Target, an ASCH domain-containing protein from an unclassified Roseateles (possibly one domain of it): MDPNSEFALDQSFTALAVLSPAGKLIAQGRHRLELRSWCPPQLPLRDLLIIESRRQVASEDQLDPEAAGVALVDVLSVEPWPSAPGMYGWRLGNVRPITPKLSPLPARGGLYTICLSSLAETAVT

Starting binder, a nanobody of 114 residues: QVQLVESGGGLVQVGGSLRLSCVVSGSVPSNPDMGWYRQAPGKRREMVADIFSDGDKDYAGSVKGRFTISRDNAKKTSYLQMNNVKPEDTGVYYCRLYEIISYWGQGTQVTVSS

In silico complex, binder last:
Amino acid sequence: MDPNSEFALDQSFTALAVLSPAGKLIAQGRHRLELRSWCPPQLPLRDLLIIESRRQVASEDQLDPEAAGVALVDVLSVEPWPSAPGMYGWRLGNVRPITPKLSPLPARGGLYTICLSSLAETAVT
Amino acid sequence: QVQLVESGGGLVQVGGSLRLSCVVSGSVPSNPDMGWYRQAPGKRREMVADIFSDGDKDYAGSVKGRFTISRDNAKKTSYLQMNNVKPEDTGVYYCRLYEIISYWGQGTQVTVSS
Repeated sequence: MDPNSEFALDQSFTALAVLSPAGKLIAQGRHRLELRSWCPPQLPLRDLLIIESRRQVASEDQLDPEAAGVALVDVLSVEPWPSAPGMYGWRLGNVRPITPKLSPLPARGGLYTICLSSLAETAVT
Repeated sequence: QVQLVESGGGLVQVGGSLRLSCVVSGSVPSNPDMGWYRQAPGKRREMVADIFSDGDKDYAGSVKGRFTISRDNAKKTSYLQMNNVKPEDTGVYYCRLYEIISYWGQGTQVTVSS
């Protein structure tokens, strides 16, 4: 195995949980904006793993252990959203769908880290 | 401005059926993505069913085969047909319209009794 392979075990991704059906729509390229009341710590944010949850995970205390990784995206820019004060639109690009989706994966509030070595052990379908 | 109003909730016996309606008012696309979510007391709001602009549908595993989402775009209305209801289907059911941002209704209570 090439030690520089992108398939190395322990590879980590920054992840963002979205509520269904936003992940499906992002993966299909139908939605290129994600609204949050907070901004990413830096831009551009590359290789952001989109985790789709069927249950709301709005705070850092909430967890959905049975969500799914559906796409990698880049966050290219963030702008205040005119029709929703206090909200910011995250402009998404470079959409790379994950097919078949990676399940199960945990969904958490905010930006968090997922390690691919755990995915390799549980990604059976 | 966009408003969603759910109706059709109420008391239903285990194994029974109930049909929920959601009327959309305001300036919206002619064929929007829509869905139904539910929340039981002390639990998080969860997806029940989605219907997309291309006609595709998706269901939570716990309701697949029992619930059917549909819509009438001329009436700006989404429907959730709930068949063979179970006690775990009890909760407040919310209609959702998914655009650039999500619009939600105020909810309608469904209570399943034995």

The site centered on the target's Leu19, Ser20 and Pro21 and the helical residues Ala22, Lys24 and Leu25. Around them lay Arg30 and His31, a hydrophobic patch of Leu33, Leu35 and Trp81, and a loop bearing Arg54, Arg55 and Gln56. The nanobody engaged this surface with its framework and all three CDR loops. Residues are numbered sequentially along each chain, without an antibody numbering scheme. All structures and outcomes were computed, and none was measured by experiment.

The first candidate combined Asp58Ala in CDR2 with Ile101Leu in CDR3. Asp58 had formed a salt bridge with the target's Arg54, and Ile101 had rested against its Leu35. The pair ranked far worse than the starting nanobody, which remained the working design. No reliable binding pose emerged, so the new contacts could not be read, nor the blame divided.

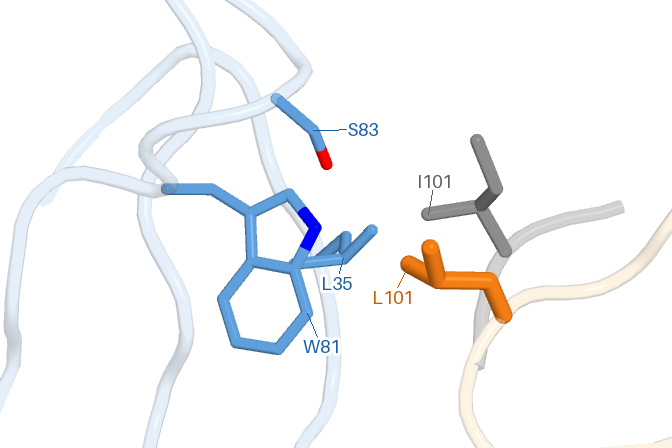
Ile101Leu near the target's Leu35, Trp81 and Ser83, with the old side chain in gray, the new one in orange and target residues in blue. Here and below, any dashes link polar atoms that lie close in one sampled model; the text goes by what most predictions agree on, which may be fewer bonds.

Asp58Ala was then made alone, removing the carboxylate that paired with the target's Arg54. It ranked worse and was dropped. The pose was again uncertain. An acid plausibly helped beside this basic part of the target, and the milder setback hinted that Ile101Leu had added to the earlier one.

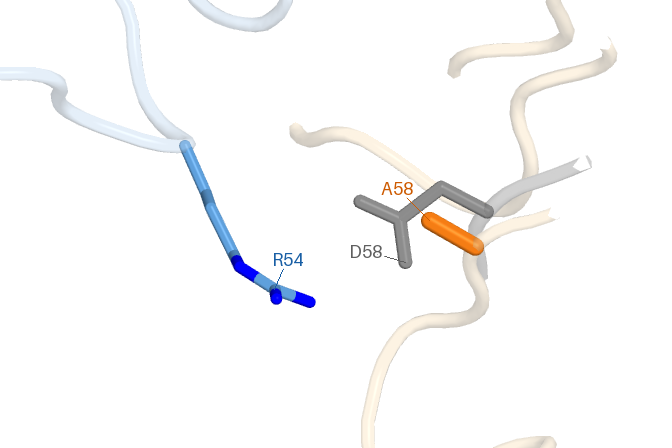
Asp58Ala beside the target's Arg54.

Asp33Gly in CDR1 was paired with Tyr59Arg in CDR2. Asp33 had made a salt bridge with the target's Arg30, while the backbone of Tyr59 had hydrogen-bonded to its Arg54. The calculation strongly disfavored this candidate and could not place it with confidence. Removing an acid and adding a base may both have been unwelcome near target arginines.

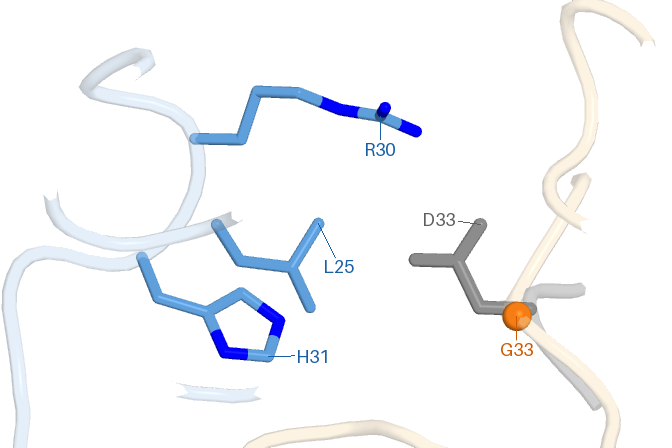
Asp33Gly with the target's Leu25, Arg30 and His31.

The next candidate carried Asp50Phe in CDR2 and Tyr98Asp in CDR3. Asp50 had hydrogen-bonded to the target's Ser20 and touched Pro21. Tyr98 had lain against Ala22, Leu25 and His31, with a hydrogen bond to the histidine. The modelled interface improved, and this became the working design. Phe50 kept the contact with Pro21 without the hydrogen bond, Asp98 touched only Leu25, and the binder's Met47 shifted its packing from Arg54 to Ser20. Aromatic rings stack well on proline, so Phe50 was a plausible source of the gain, though the edits were not separated.

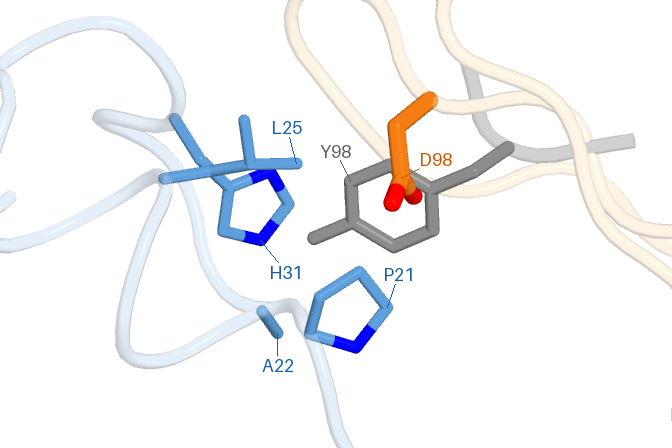
Tyr98Asp among the target's Pro21, Ala22, Leu25 and His31.

Ile101Pro altered a CDR3 residue that by now touched the target's Leu33, Leu35 and Trp81. It ranked better and was carried forward. Pro101 contacted only Leu35, but the binder's Ile100 also reached that leucine, and its Asp98 gained a hydrogen bond to His31. Proline restricts the backbone and may have held the loop in a suitable shape. The bridge from the binder's Asp58 to Arg54 disappeared, so that particular pairing was evidently dispensable.

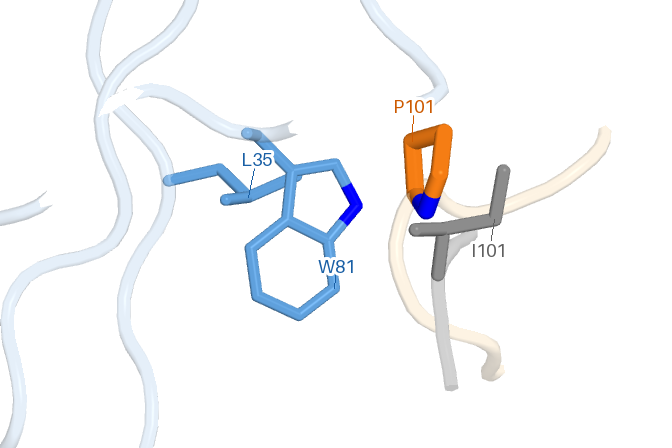
Ile101Pro near the target's Leu35 and Trp81, with the old binder laid onto the new pose.

Phe50Tyr added a hydroxyl to the ring lying on the target's Pro21. The candidate was less likely to bind, by the model, and was set aside. Tyr50 still met Pro21, but the binder lost its Asp56 salt bridge to Lys24 and its Asp98 hydrogen bond to His31. Accommodating a polar tip may have disturbed the neighboring contacts.

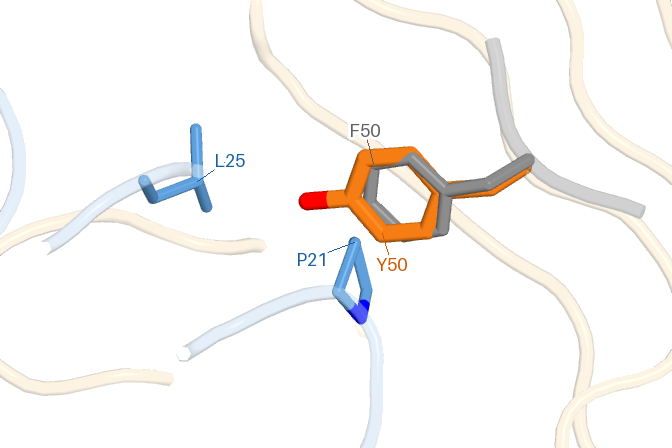
Phe50Tyr beside the target's Pro21 and Leu25.

Phe50Asp, which restored the original residue opposite the target's Pro21, came with Asp56Asn, which neutralized the CDR2 partner of its Lys24. Together they ranked far worse, and no dependable pose was found. Giving up both a nonpolar contact and a charge pair could account for this, in unknown proportions.

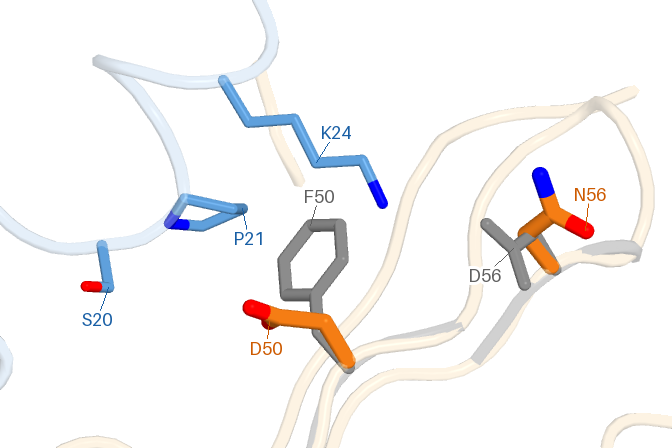
Phe50Asp and Asp56Asn near the target's Ser20, Pro21 and Lys24, with the variant laid onto the earlier design's pose.

Arg96Ser shortened a CDR3 residue that only grazed the target's Ser20 and Pro21. The modelled interface deteriorated sharply, and Arg96 stayed. The serine had no consistent contact with the target, and the binder's Ile100 lost Leu33, although its Asp33 and Asp98 gained some packing. These changes hardly explained so large an effect. The arginine may have supported the binder's own loops.

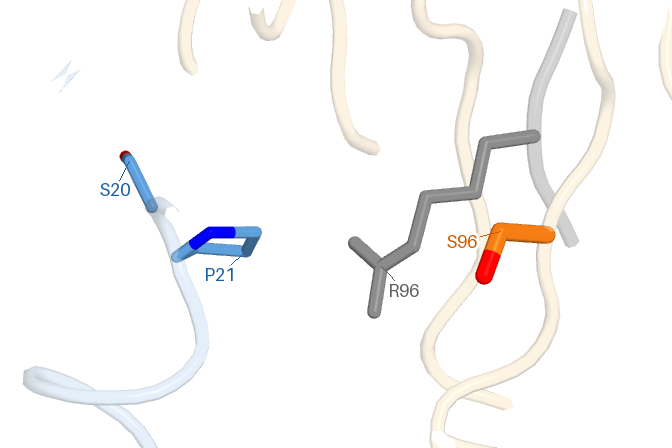
Arg96Ser near the target's Ser20 and Pro21.

Phe52Arg in CDR2 was combined with Ile100Leu in CDR3. Phe52 had been nestled against the target's Pro21, Lys24 and Leu25, and Ile100 against its Leu33, Leu35 and Trp81. This candidate was far less likely to bind, by the model, and its pose was unresolved. A positive charge near Lys24 and Arg30 was a reasonable suspect, but the reshaped side chain at 100 could also have contributed.

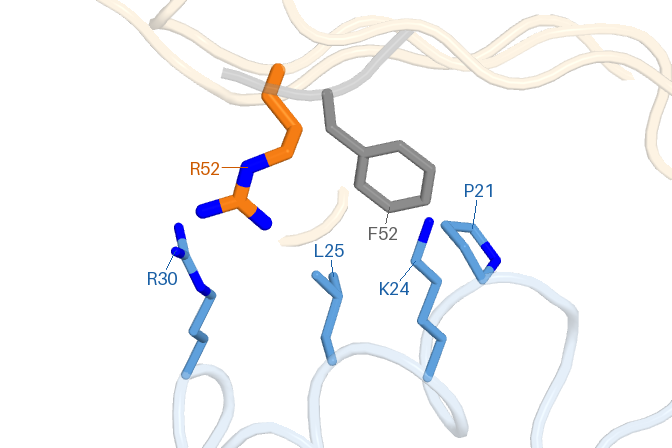
Phe52Arg with the target's Pro21, Lys24, Leu25 and Arg30.

Arg96Asp reversed the charge of the residue at the fringe of the target's Ser20 and Pro21. It was heavily disfavored by the calculation. Asp96 found no lasting partner on the target, and the return of the bridge between the binder's Asp58 and Arg54 did not compensate. Like the serine result, this suggested an indirect structural role for the arginine.

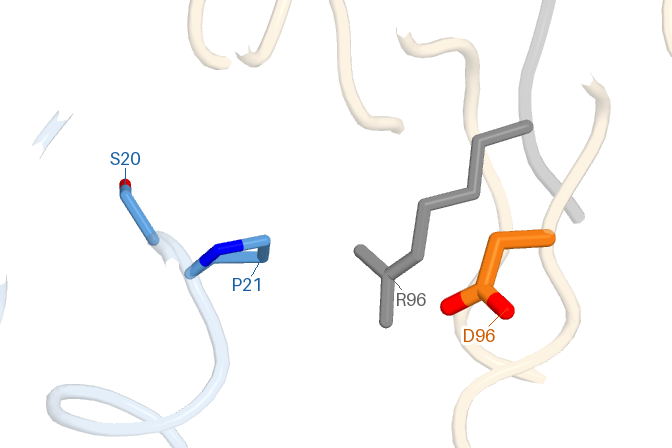
Arg96Asp near the target's Ser20 and Pro21.

Phe52His put a smaller, more polar ring in place of the one against the target's Pro21, Lys24 and Leu25. It ranked far worse and was discarded. His52 touched the same residues, and the binder's Asp58 gained a bridge to Lys24, while framework residues Arg44 and Glu46 lost their packing on Gln62 and Arg55. The spot probably called for a nonpolar surface, which histidine supplied poorly.

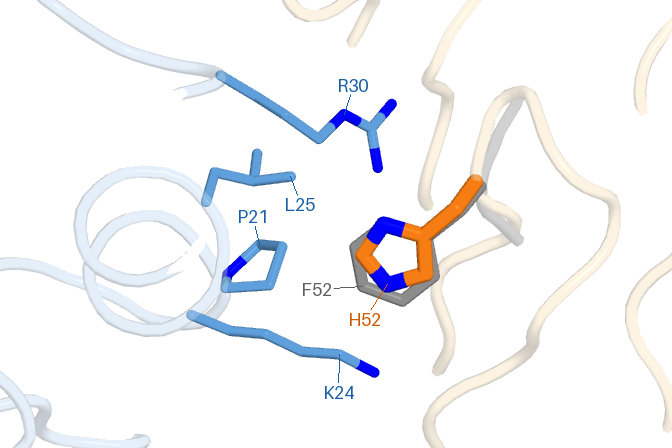
Phe52His with the target's Pro21, Lys24, Leu25 and Arg30.

Asp98Tyr and Ile100Val were made together in CDR3. Asp98 had hydrogen-bonded to the target's His31, and Ile100 had covered its Leu33, Leu35 and Trp81. The calculation favored the pair, which became the working design. The restored Tyr98 kept the hydrogen bond and also packed against Pro21, Ala22, Leu25 and His31. Val100 held the two leucines, the binder's Pro101 took up Trp81, and the backbone of its Met47 gained a hydrogen bond to Arg54. The broader reach of tyrosine and a closer fit of the loop may each have helped.

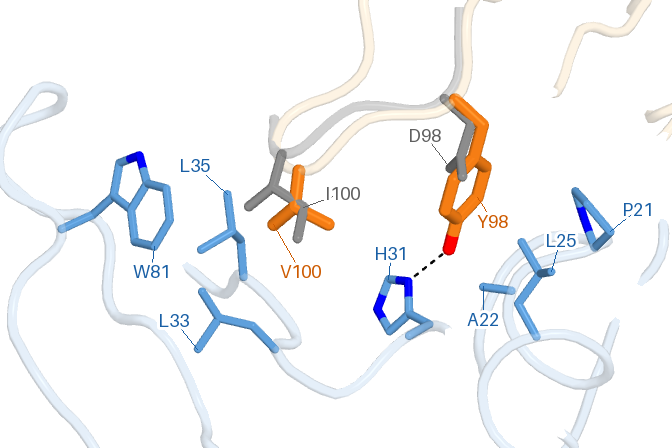
Asp98Tyr and Ile100Val against the target's Pro21, Ala22, Leu25, His31, Leu33, Leu35 and Trp81.

Phe52Gly removed the ring from the target's Pro21, Lys24 and Leu25, while Ser53Thr enlarged a CDR2 neighbor that just brushed its Arg30. The modelled interface deteriorated greatly. Thr53 hydrogen-bonded to Arg30, but Gly52 made no stable contact, and framework residues Glu46, Met47 and Ala60 lost interactions with Arg54. The vacated hydrophobic contact seemed the likelier cause.

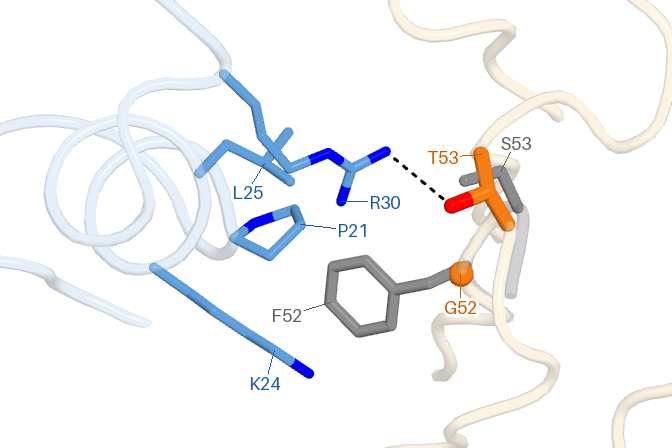
Phe52Gly and Ser53Thr near the target's Pro21, Lys24, Leu25 and Arg30.

Phe50Met exchanged the ring on the target's Pro21 for a flexible nonpolar chain. This ranked worse, so Phe50 was retained. Methionine still reached Pro21, but the same framework interactions with Arg54 were lost. Taken with the tyrosine result, this suggested that the position preferred a side chain both flat and wholly nonpolar.

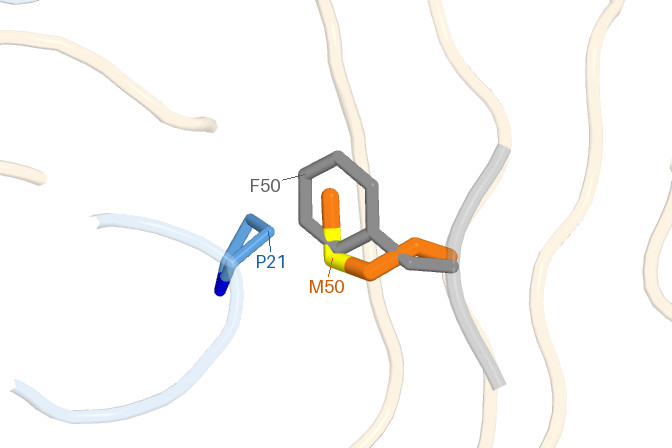
Phe50Met beside the target's Pro21.

Phe52Trp enlarged the ring facing the target's Pro21, Lys24 and Leu25. By the model, binding became much less likely, and the edit was not kept. Trp52 preserved those contacts, and the binder's Asp58 gained a bridge to Lys24, so the contacts offered no explanation. The indole may have been too bulky, or its polar NH poorly placed.

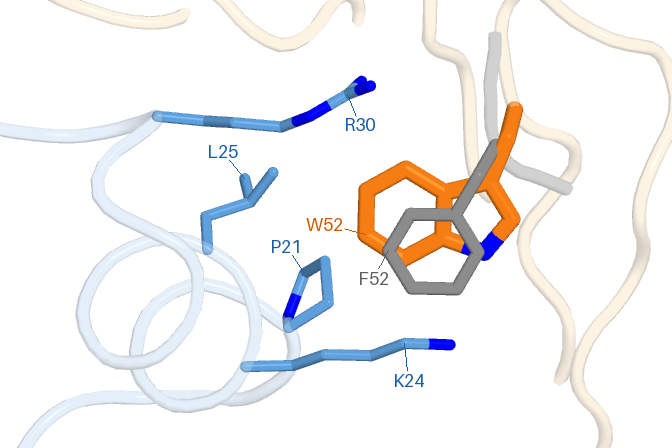
Phe52Trp with the target's Pro21, Lys24, Leu25 and Arg30.

Phe52Leu and Tyr98Asn replaced two aromatic residues that shared the target's Pro21 and Leu25, with Phe52 also touching Lys24 and Tyr98 also touching Ala22 and His31. The ranking was essentially unchanged, and the working design stood. Leu52 kept Lys24 and Leu25, while Asn98 touched Pro21 and hydrogen-bonded to His31 through its backbone. The binder's Asp33 reached Leu25, and the framework traded its earlier interactions with Arg54 for packing on Arg54 and Gln56. Leucine apparently served as a compact nonpolar substitute, at least in this pairing.

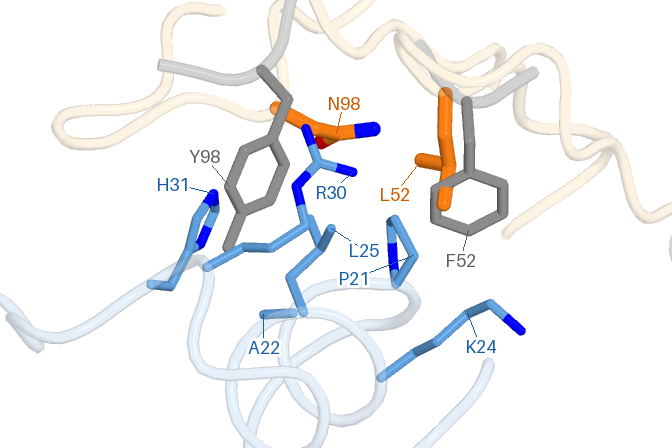
Phe52Leu and Tyr98Asn among the target's Pro21, Ala22, Lys24, Leu25, Arg30 and His31.

Phe50Asp and Phe52Tyr changed both CDR2 rings on the target's Pro21, the latter of which also met Lys24 and Leu25. The candidate ranked far worse. Both new residues kept their predecessors' partners, while Arg54 lost the binder's Glu46 and Ala60 and paired with its Asp58. Added polarity around the proline was a likely cost, consistent with the single edits at both positions.

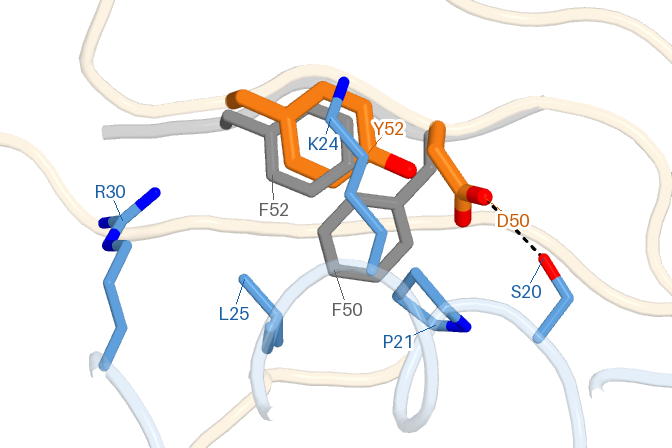
Phe50Asp and Phe52Tyr near the target's Ser20, Pro21, Lys24, Leu25 and Arg30.

Tyr98Ser shrank the residue spanning the target's Pro21, Ala22, Leu25 and His31, and Val100Trp enlarged the one on its Leu33 and Leu35. The calculation disfavored this by a wide margin. Ser98 only skimmed Leu25 and His31, Trp100 had no persistent contact, and the framework's hold on Arg54 loosened. Since smaller residues had been tolerated at 98, a poor fit of tryptophan may have mattered, although neither edit was tested alone.

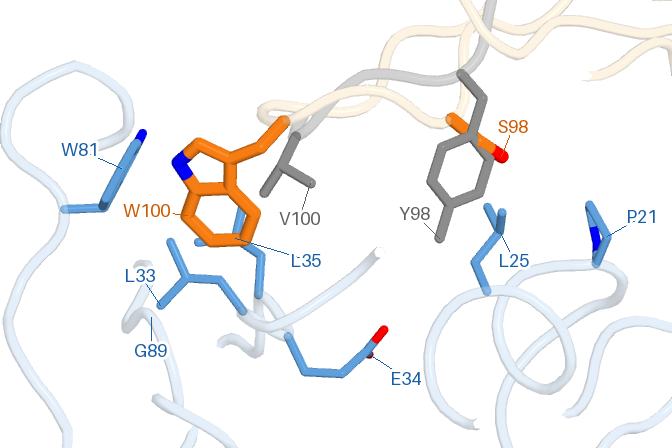
Tyr98Ser and Val100Trp near the target's Pro21, Leu25, Leu33, Leu35 and Trp81.

Asp33Asn and Ser53Glu both lay beside the target's Arg30, which Asp33 had held in a salt bridge and Ser53 had scarcely touched. The modelled interface neither improved nor deteriorated appreciably, and the edits were not adopted. Asn33 kept only marginal contact, while Glu53 packed against Arg30 and took over the bridge. The arginine seemed to accept an acid from either loop.

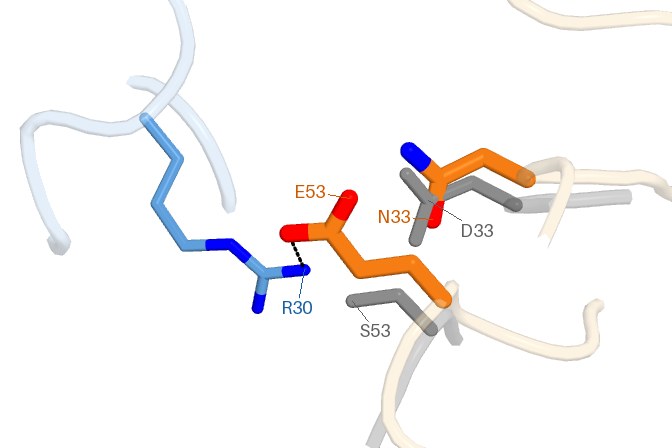
Asp33Asn and Ser53Glu beside the target's Arg30.

The best design overall carried Asp50Phe, Ile100Val and Ile101Pro, with Tyr98 as it had begun. It ranked far better than the starting nanobody, and its interface was predicted with confidence.

Final sequence: QVQLVESGGGLVQVGGSLRLSCVVSGSVPSNPDMGWYRQAPGKRREMVAFIFSDGDKDYAGSVKGRFTISRDNAKKTSYLQMNNVKPEDTGVYYCRLYEVPSYWGQGTQVTVSS

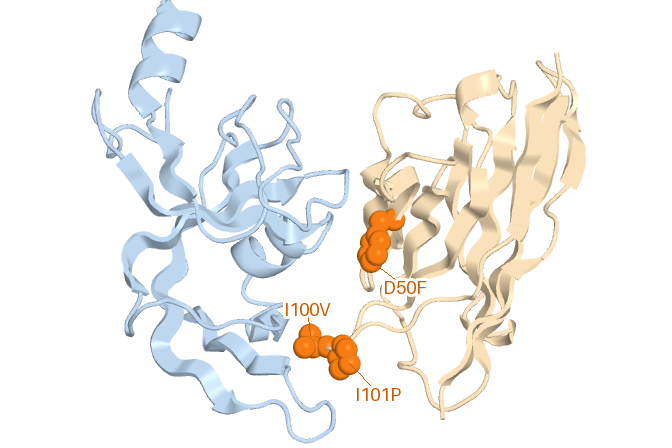
The final complex, with the target in pale blue, the binder in pale orange and the side chains that differ from the start as orange spheres.

The predictions favored a nonpolar cover over the target's Pro21 and Leu25, supplied by phenylalanines at binder positions 50 and 52 and by Tyr98, which also hydrogen-bonded to His31. Position 98 was the more forgiving, and leucine at 52 was tolerated alongside Asn98. The patch of Leu33, Leu35 and Trp81 was best served by the compact Val100 and Pro101. Arg96 was worth preserving despite its slight contact with the target.

Around this core, the calculations favored acids near the target's basic residues: at binder position 33 or 53 for Arg30, and at 56 and 58 toward Lys24 and Arg54. The framework completed the modelled interface, with Tyr37 on Leu19 and Ser20, and residues 44 to 47 and Ala60 against the target loop around Arg54, though these were never edited. The changes to avoid, by the model, were polar or flexible replacements at 50, polar, oversized or absent side chains at 52, and probably bulk at 100 and any uncompensated loss of negative charge.